The starting design is a 78-residue helical minibinder directed at SdhE, an FAD assembly factor from Gammaproteobacteria. Every structure and outcome here is computed, and none has been checked by experiment.

Target sequence: MREMREMREQREDDRQYDRVLWRSRRGMLELDLVLVDFARARYALLPCVEQAAYRGLLDQDDWTVWDWLQRRATPPAAYAAIVESIVAFVADGVHQRRE

Starting binder: QSYEDEEFLEFFDRLLDRLPFLSPELKEALREIAKTKPSPEEALEAITQYLFRNEDPTQAHLLVYVFSRFFERFRRLQ

The predicted pose of the binder on its target:
Amino acid sequence: MREMREMREQREDDRQYDRVLWRSRRGMLELDLVLVDFARARYALLPCVEQAAYRGLLDQDDWTVWDWLQRRATPPAAYAAIVESIVAFVADGVHQRRE
Amino acid sequence: QSYEDEEFLEFFDRLLDRLPFLSPELKEALREIAKTKPSPEEALEAITQYLFRNEDPTQAHLLVYVFSRFFERFRRLQ
């Protein structure tokens, strides 16, 4: 009973992760590079609240998300923390390449 | 200039055409920088310095991230 439930939950988590990776490719070149790299590196390590925020972010328009990441617009409170996590991830990646 | 320089400049020109969010003025500035450098590595460094000097820091980080990833792809195809 418990063992079967844990296996089912793990398979659902794997399917969700695969779906998140697939949905992170949206057709906008700049955004796709950032989101796919972020999802691969960070999504599974995020708290459940932030995982849900990231999935909700993927429902938002590409141009809206890009404006949030550029700080040209303020994200709604529900997305503020995940947007900051992505911005920090990008900055860390730039610094590592330069060093 | 070498054959590899021309191949890189064609790659970079096609890349800029696929980035509709960049202003024509910014694209032209980046093309000119790439033409003046002897290698893709030096072009990327000069583009990086230009973006951090002339763009808001958050936008510069995003664009440098994107260009670095595409330049890595170009080098792998060589």

The binder's fourth helix makes most of the contacts, lying across target helices that carry Leu33 and Asp37, Trp66 and Gln70, and Val90 through Arg98. The end of the binder's first helix and the following loop meet target Leu29, Glu30 and Trp63, while its third helix reaches Val94 and Arg98. Each step makes one mutation in the reference, the best design so far.

## Step 1: Position 59

Binder Gln59, in the fourth helix, rests against target Gln70 and hydrogen bonds to it. Do the predictions give a reason to prioritize glutamine 59 to leucine?

Result: No particular reason; predicted binding is about unchanged. Leucine keeps the contact without the hydrogen bond, suggesting that this bond contributes little.

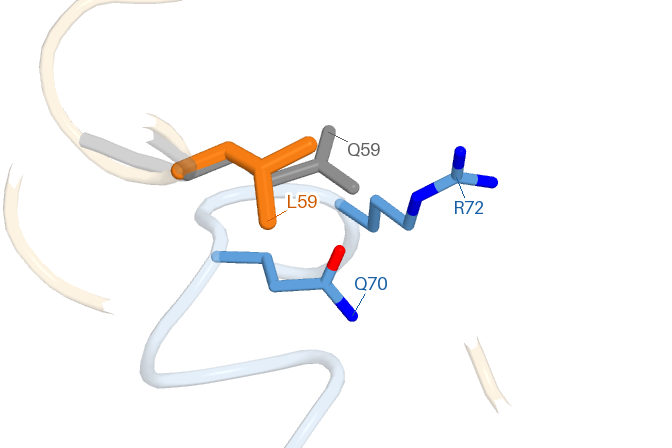
Glutamine 59 to leucine beside target Gln70 and Arg72, with the old side chain gray, the new one orange and target residues blue. These views use one predicted model apiece and draw its polar contacts as dashes; the discussion ignores those that don't recur across predictions.

## Step 2: Position 52

Binder Phe52, in the third helix, leans on target Val94. Is phenylalanine 52 to tryptophan a predicted gain, a loss or neutral?

Result: A predicted loss. The complex cannot be modelled reliably, so the new contacts are unknown. The larger ring may be hard to accommodate.

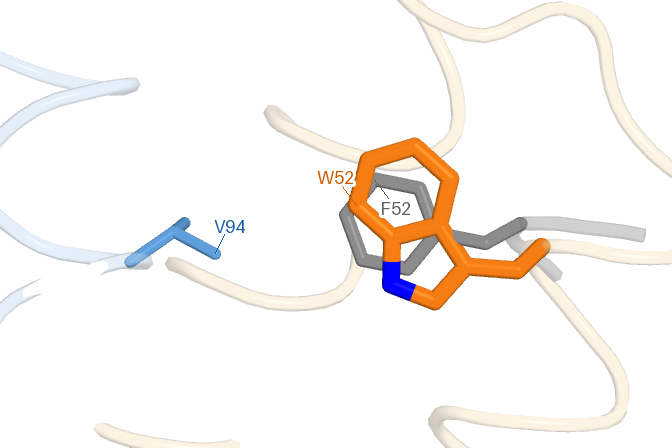
Phenylalanine 52 to tryptophan beside target Val94.

## Step 3: Position 18

Binder Arg18, in the first helix, lies against target Leu29. Is arginine 18 to glycine expected to bind better than the reference, worse or the same?

Result: About the same in the prediction. Glycine only grazes target Glu30, so the lost Leu29 contact appears dispensable.

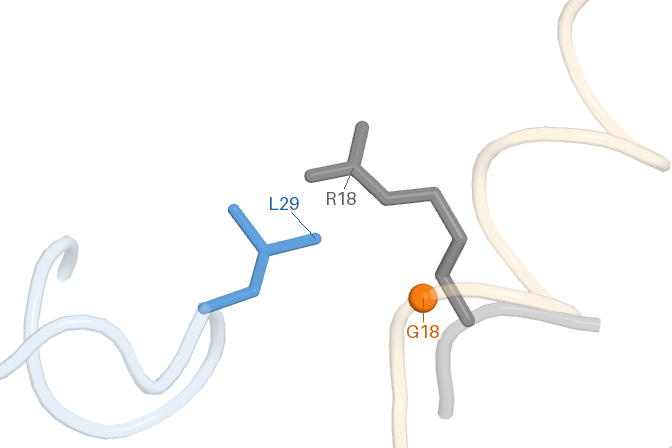
Arginine 18 to glycine beside target Leu29.

## Step 4: Position 18 again

The reference retains Arg18 and its contact with target Leu29. Does arginine 18 to serine deserve priority?

Result: Not particularly; expected binding holds about level. Serine brushes target Leu29 and Glu30, and binder Tyr65 picks up target Gly93. As with glycine, neither arginine's length nor its charge seems necessary.

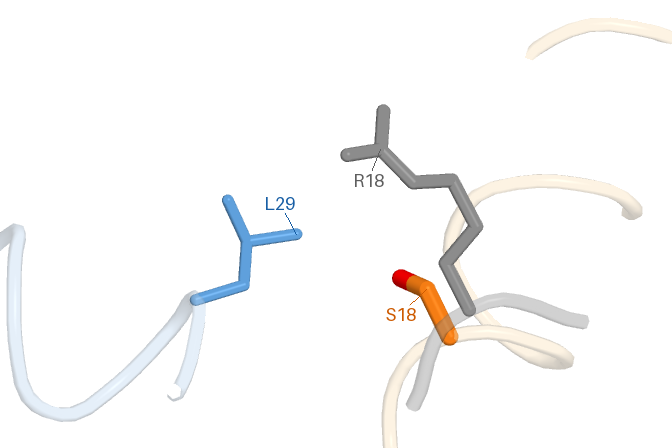
Arginine 18 to serine beside target Leu29.

## Step 5: Position 21

In the binder's loop, Phe21 touches target Met28, Glu30 and Trp63. Would you label phenylalanine 21 to valine a gain, a loss or neutral?

Result: Neutral, as modelled. Valine leaves Met28, keeps Glu30 and Trp63, reaches Trp66 and makes a backbone hydrogen bond to Glu30. Binder Tyr65 again meets target Gly93. The new contacts may simply offset the missing ring.

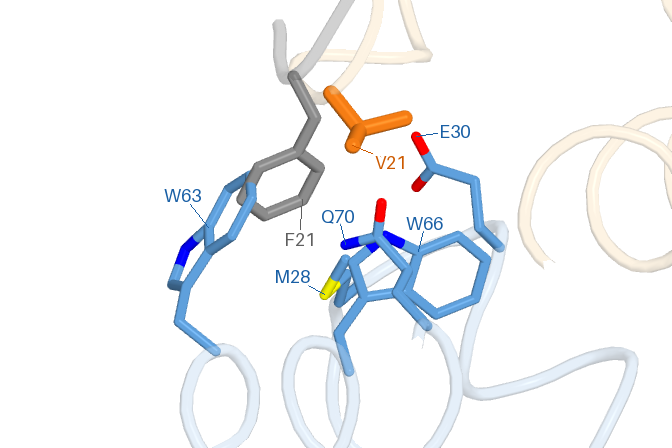
Phenylalanine 21 to valine among target Met28, Glu30, Trp63 and Trp66.

## Step 6: Position 62

Binder Leu62, in the fourth helix, nestles among target Trp66, Leu69, Gln70 and Val90. Is leucine 62 to histidine better, worse or the same?

Result: Worse for predicted binding, with no dependable placement of the binder. A polar ring probably suits this mostly hydrophobic pocket poorly.

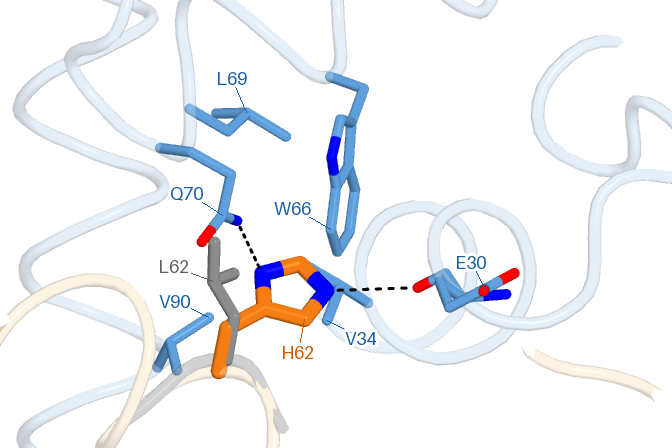
Leucine 62 to histidine among target Trp66, Leu69, Gln70 and Val90.

## Step 7: Position 62 again

Leu62 still occupies the target pocket around Trp66, Leu69, Gln70 and Val90. Should leucine 62 to valine be high on the list to make?

Result: No; predicted binding falls, and the binding mode is again uncertain. Valine is hydrophobic but shorter, and branches nearer the backbone. Together, the two variants suggest that the pocket needs leucine's shape as well as its nonpolar character.

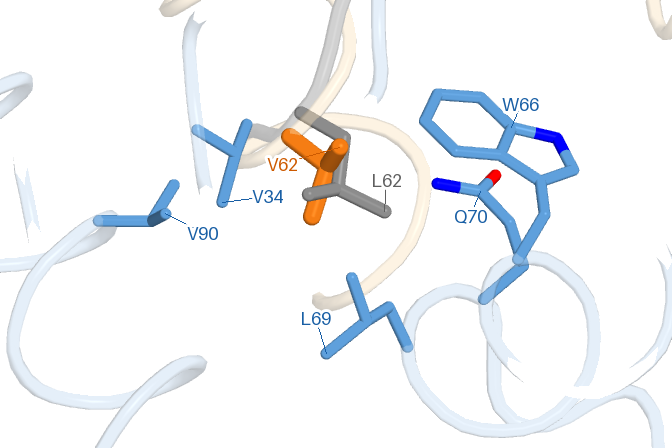
Leucine 62 to valine among target Trp66, Leu69, Gln70 and Val90.

## Step 8: Position 21 again

The reference still has Phe21 against target Met28, Glu30 and Trp63. Does phenylalanine 21 to serine count as a gain, a loss or neutral?

Result: A large predicted gain, and this variant becomes the reference. Like valine, serine touches target Trp63 and Trp66, bonds to Glu30 through its backbone and brings the contact between binder Tyr65 and target Gly93. Unlike valine, it adds a side-chain hydrogen bond to Glu30. Since valine was neutral, this pairing of hydroxyl and carboxylate is the likeliest explanation.

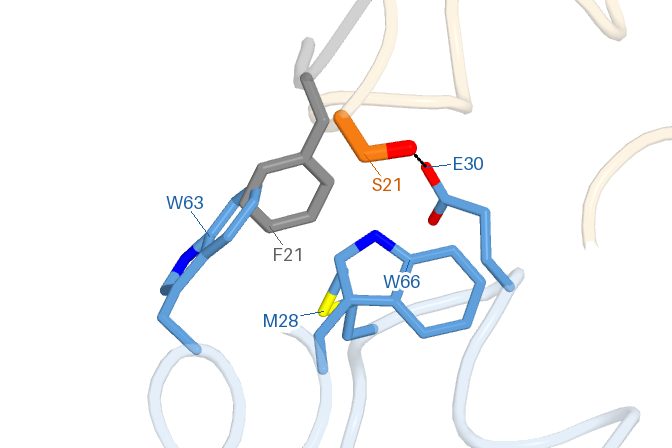
Phenylalanine 21 to serine among target Met28, Glu30, Trp63 and Trp66.

## Step 9: Position 65

Binder Tyr65, in the fourth helix, contacts target Val34, Asp37, Val90, Gly93 and Val94, and hydrogen bonds to Asp37. How does tyrosine 65 to phenylalanine compare with the reference?

Result: It is predicted to bind worse. The ring trades target Val94 for Phe89 and loses the hydrogen bond, while binder Arg69 stops packing against target Leu33 and Arg97. The hydroxyl probably both satisfies Asp37 and positions the ring.

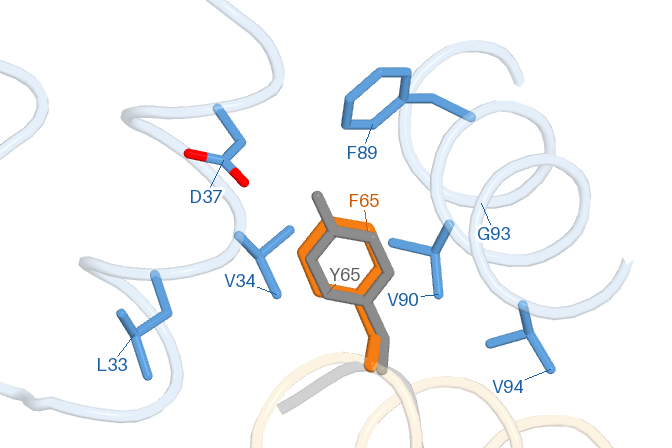
Tyrosine 65 to phenylalanine near target Val34, Asp37, Phe89 and Val94.

## Step 10: Position 19

Binder Leu19, in the loop, rests on target Leu29 and Glu30. Is leucine 19 to phenylalanine worth prioritizing?

Result: No; expected binding drops. Phenylalanine keeps Glu30 but loses Leu29, although binder Ser68 gains contact with target Arg97. The rigid ring may be unable to reproduce the fit between the two leucines.

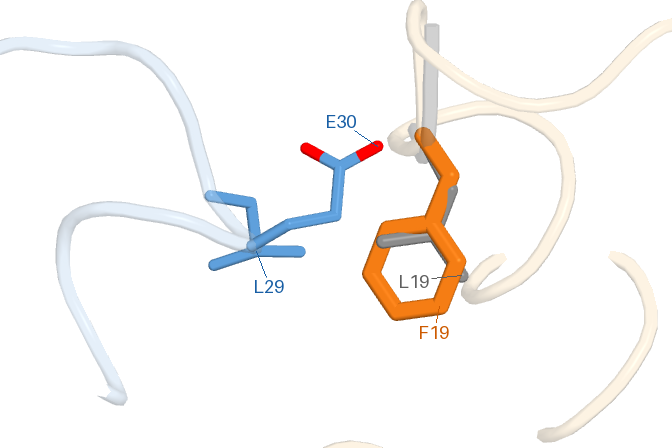
Leucine 19 to phenylalanine beside target Leu29 and Glu30.

## Step 11: Position 65 again

Tyr65 remains between target Val34, Val90 and Val94, bonded to Asp37. Which label fits tyrosine 65 to lysine: gain, loss or neutral?

Result: A large predicted loss, with no trustworthy model of the complex. Lysine could in principle pair with Asp37, but a flexible, charged chain is probably a poor substitute for a ring among valines.

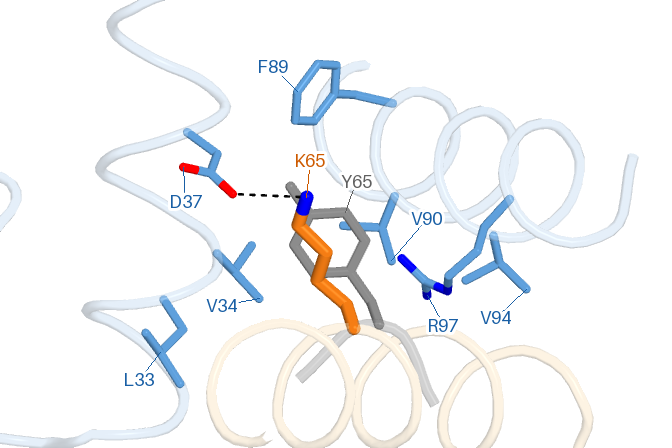
Tyrosine 65 to lysine near target Val34, Asp37, Val90 and Val94.

## Step 12: Position 65 revisited

The reference keeps Tyr65, touching those target valines, Gly93 and Asp37. Will tyrosine 65 to alanine come out better, worse or the same?

Result: Far worse in the prediction, and the binder's placement is unresolved. Alanine offers neither ring nor hydroxyl, which probably leaves the site unfilled and Asp37 short of a partner.

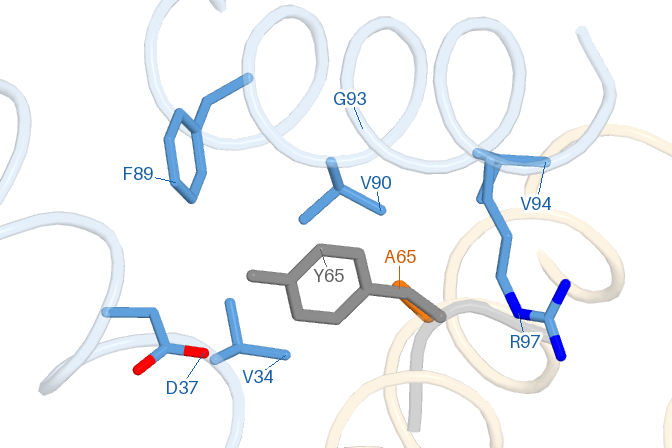
Tyrosine 65 to alanine near target Val34, Asp37, Val90 and Val94.

## Step 13: Position 61

Binder His61, in the fourth helix, sits against target Ala91 and Val94. Should histidine 61 to isoleucine move up the queue?

Result: Yes; predicted binding rises, and the mutation joins Ser21 in the reference. Isoleucine touches target Val90 and Ala91, while binder Thr58 loses its hydrogen bond to target Arg71. An aliphatic side chain plausibly matches this nonpolar patch better than a polar ring.

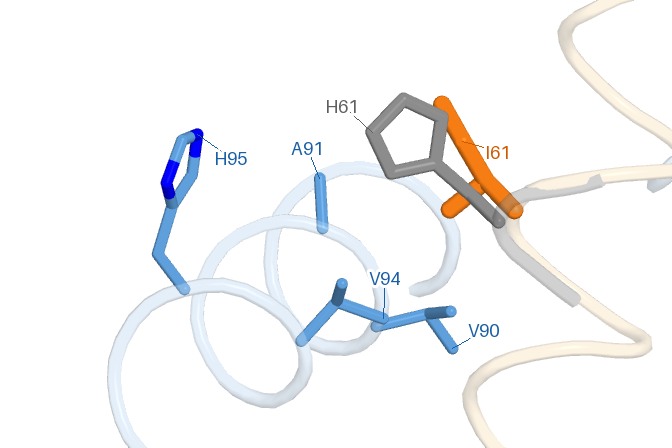
Histidine 61 to isoleucine near target Val90, Ala91 and Val94.

## Step 14: Position 45

Binder Glu45, in the third helix, began in a salt bridge with target Arg98 but now only skims it. Is glutamate 45 to leucine a gain, a loss or neutral?

Result: Neutral for computed binding. Leucine finds no lasting contact with the target, and there was apparently little to lose.

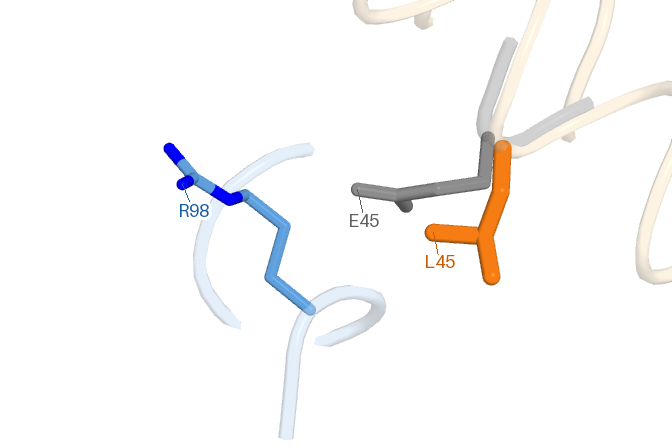
Glutamate 45 to leucine near target Arg98.

## Step 15: Position 20

Binder Pro20, in the loop, touches target Glu30 and Trp63. Does proline 20 to histidine fare better, worse or the same?

Result: About the same, as modelled. Histidine gives up that packing and makes a backbone hydrogen bond to Glu30. Replacing proline frees a backbone NH, and the new bond may balance the lost contacts.

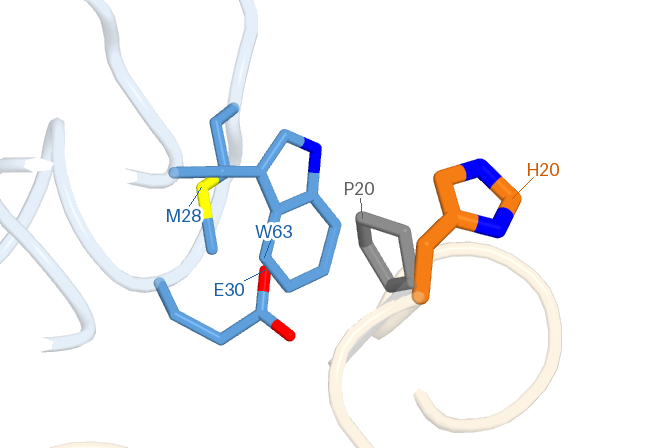
Proline 20 to histidine near target Met28, Glu30 and Trp63.

## Step 16: Position 65 beside Ile61

With Ile61 now one helical turn away, binder Tyr65 keeps its contacts with target Val34, Val90, Gly93 and Val94 and its bond to Asp37. Does tyrosine 65 to phenylalanine merit priority here?

Result: No; predicted binding falls sharply. The ring gains target Phe89 but loses Gly93, Val94 and the hydrogen bond, and binder Arg69 leaves target Leu33. The hydroxyl thus seems important in both backgrounds, though the contacts do not clearly explain the larger penalty.

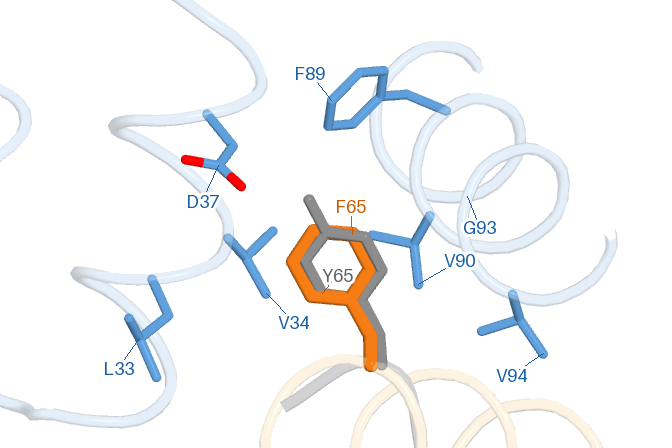
Tyrosine 65 to phenylalanine near target Leu33, Asp37, Phe89, Gly93 and Val94.

## Step 17: Position 68

Binder Ser68, in the fourth helix, makes only glancing contact with target Arg97. How would you label serine 68 to tyrosine: gain, loss or neutral?

Result: A predicted gain, carried forward with Ser21 and Ile61. Tyrosine lies against target Val94, Arg97 and Arg98 and hydrogen bonds to Arg98. Aromatic rings pair well with arginine, and this one probably helps by covering surface beyond serine's reach.

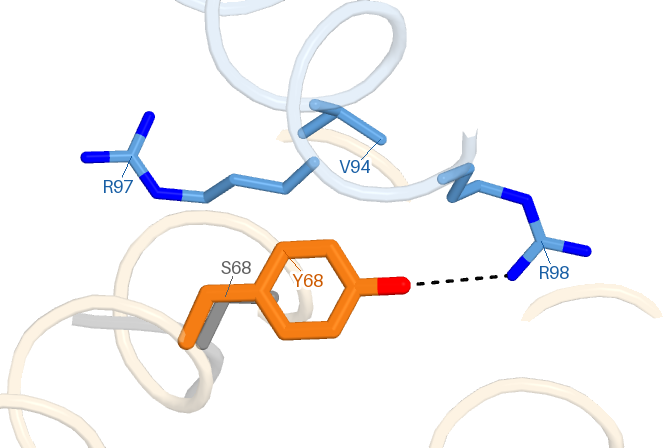
Serine 68 to tyrosine near target Val94, Arg97 and Arg98.

## Step 18: Position 15

Binder Leu15, in the first helix, just reaches target Leu29. Is leucine 15 to lysine better than the reference, worse or the same?

Result: About the same for predicted binding, so the reference stands. Lysine is equally marginal at Leu29, suggesting a peripheral position. Binder Glu45 regains its salt bridge with target Arg98, without evident benefit.

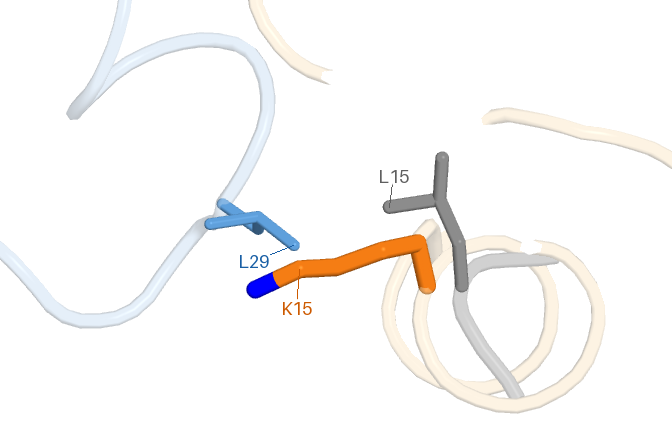
Leucine 15 to lysine near target Leu29.

## The resulting design

The best design combines phenylalanine 21 to serine, histidine 61 to isoleucine and serine 68 to tyrosine. It is predicted to bind far better than the start, with a confidently modelled interface.

Final binder: QSYEDEEFLEFFDRLLDRLPSLSPELKEALREIAKTKPSPEEALEAITQYLFRNEDPTQAILLVYVFYRFFERFRRLQ

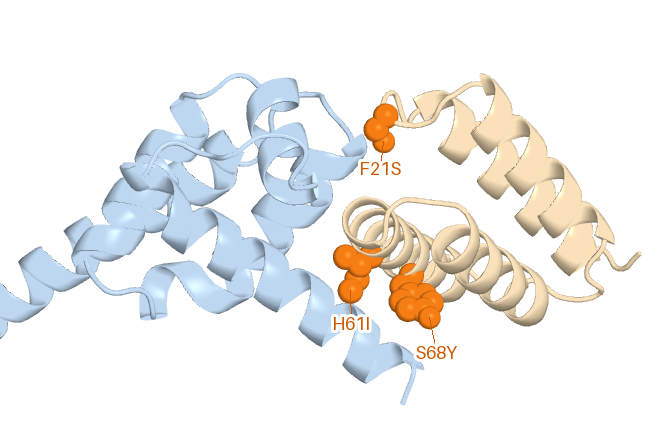
The whole final complex, with the target pale blue, the binder pale orange and side chains that differ from the start as orange spheres.

## What the target wants

The predictions favor a binder anchored by its fourth helix. Binder position 62 prefers leucine in the pocket around target Trp66, Leu69 and Val90. Position 65 prefers tyrosine, with its ring among the target's valines and its hydroxyl on Asp37. On either side, the models reward an aliphatic residue at 61, which meets target Ala91 and Val94 in the final design, and tyrosine at 68 against target Arg97 and Arg98. Binder Arg69 and Glu72 form salt bridges with target Asp37 and Arg97, respectively, but their value is untested.

In the binder's loop, the predictions favor leucine at 19 against target Leu29 and a small hydrogen-bond donor, serine, at 21 for target Glu30. Binder positions 15, 18, 20, 45 and 59 tolerate the substitutions tried. The models argue against larger rings at 19 and 52, histidine or valine at 62, and giving up either the ring or the hydroxyl of Tyr65.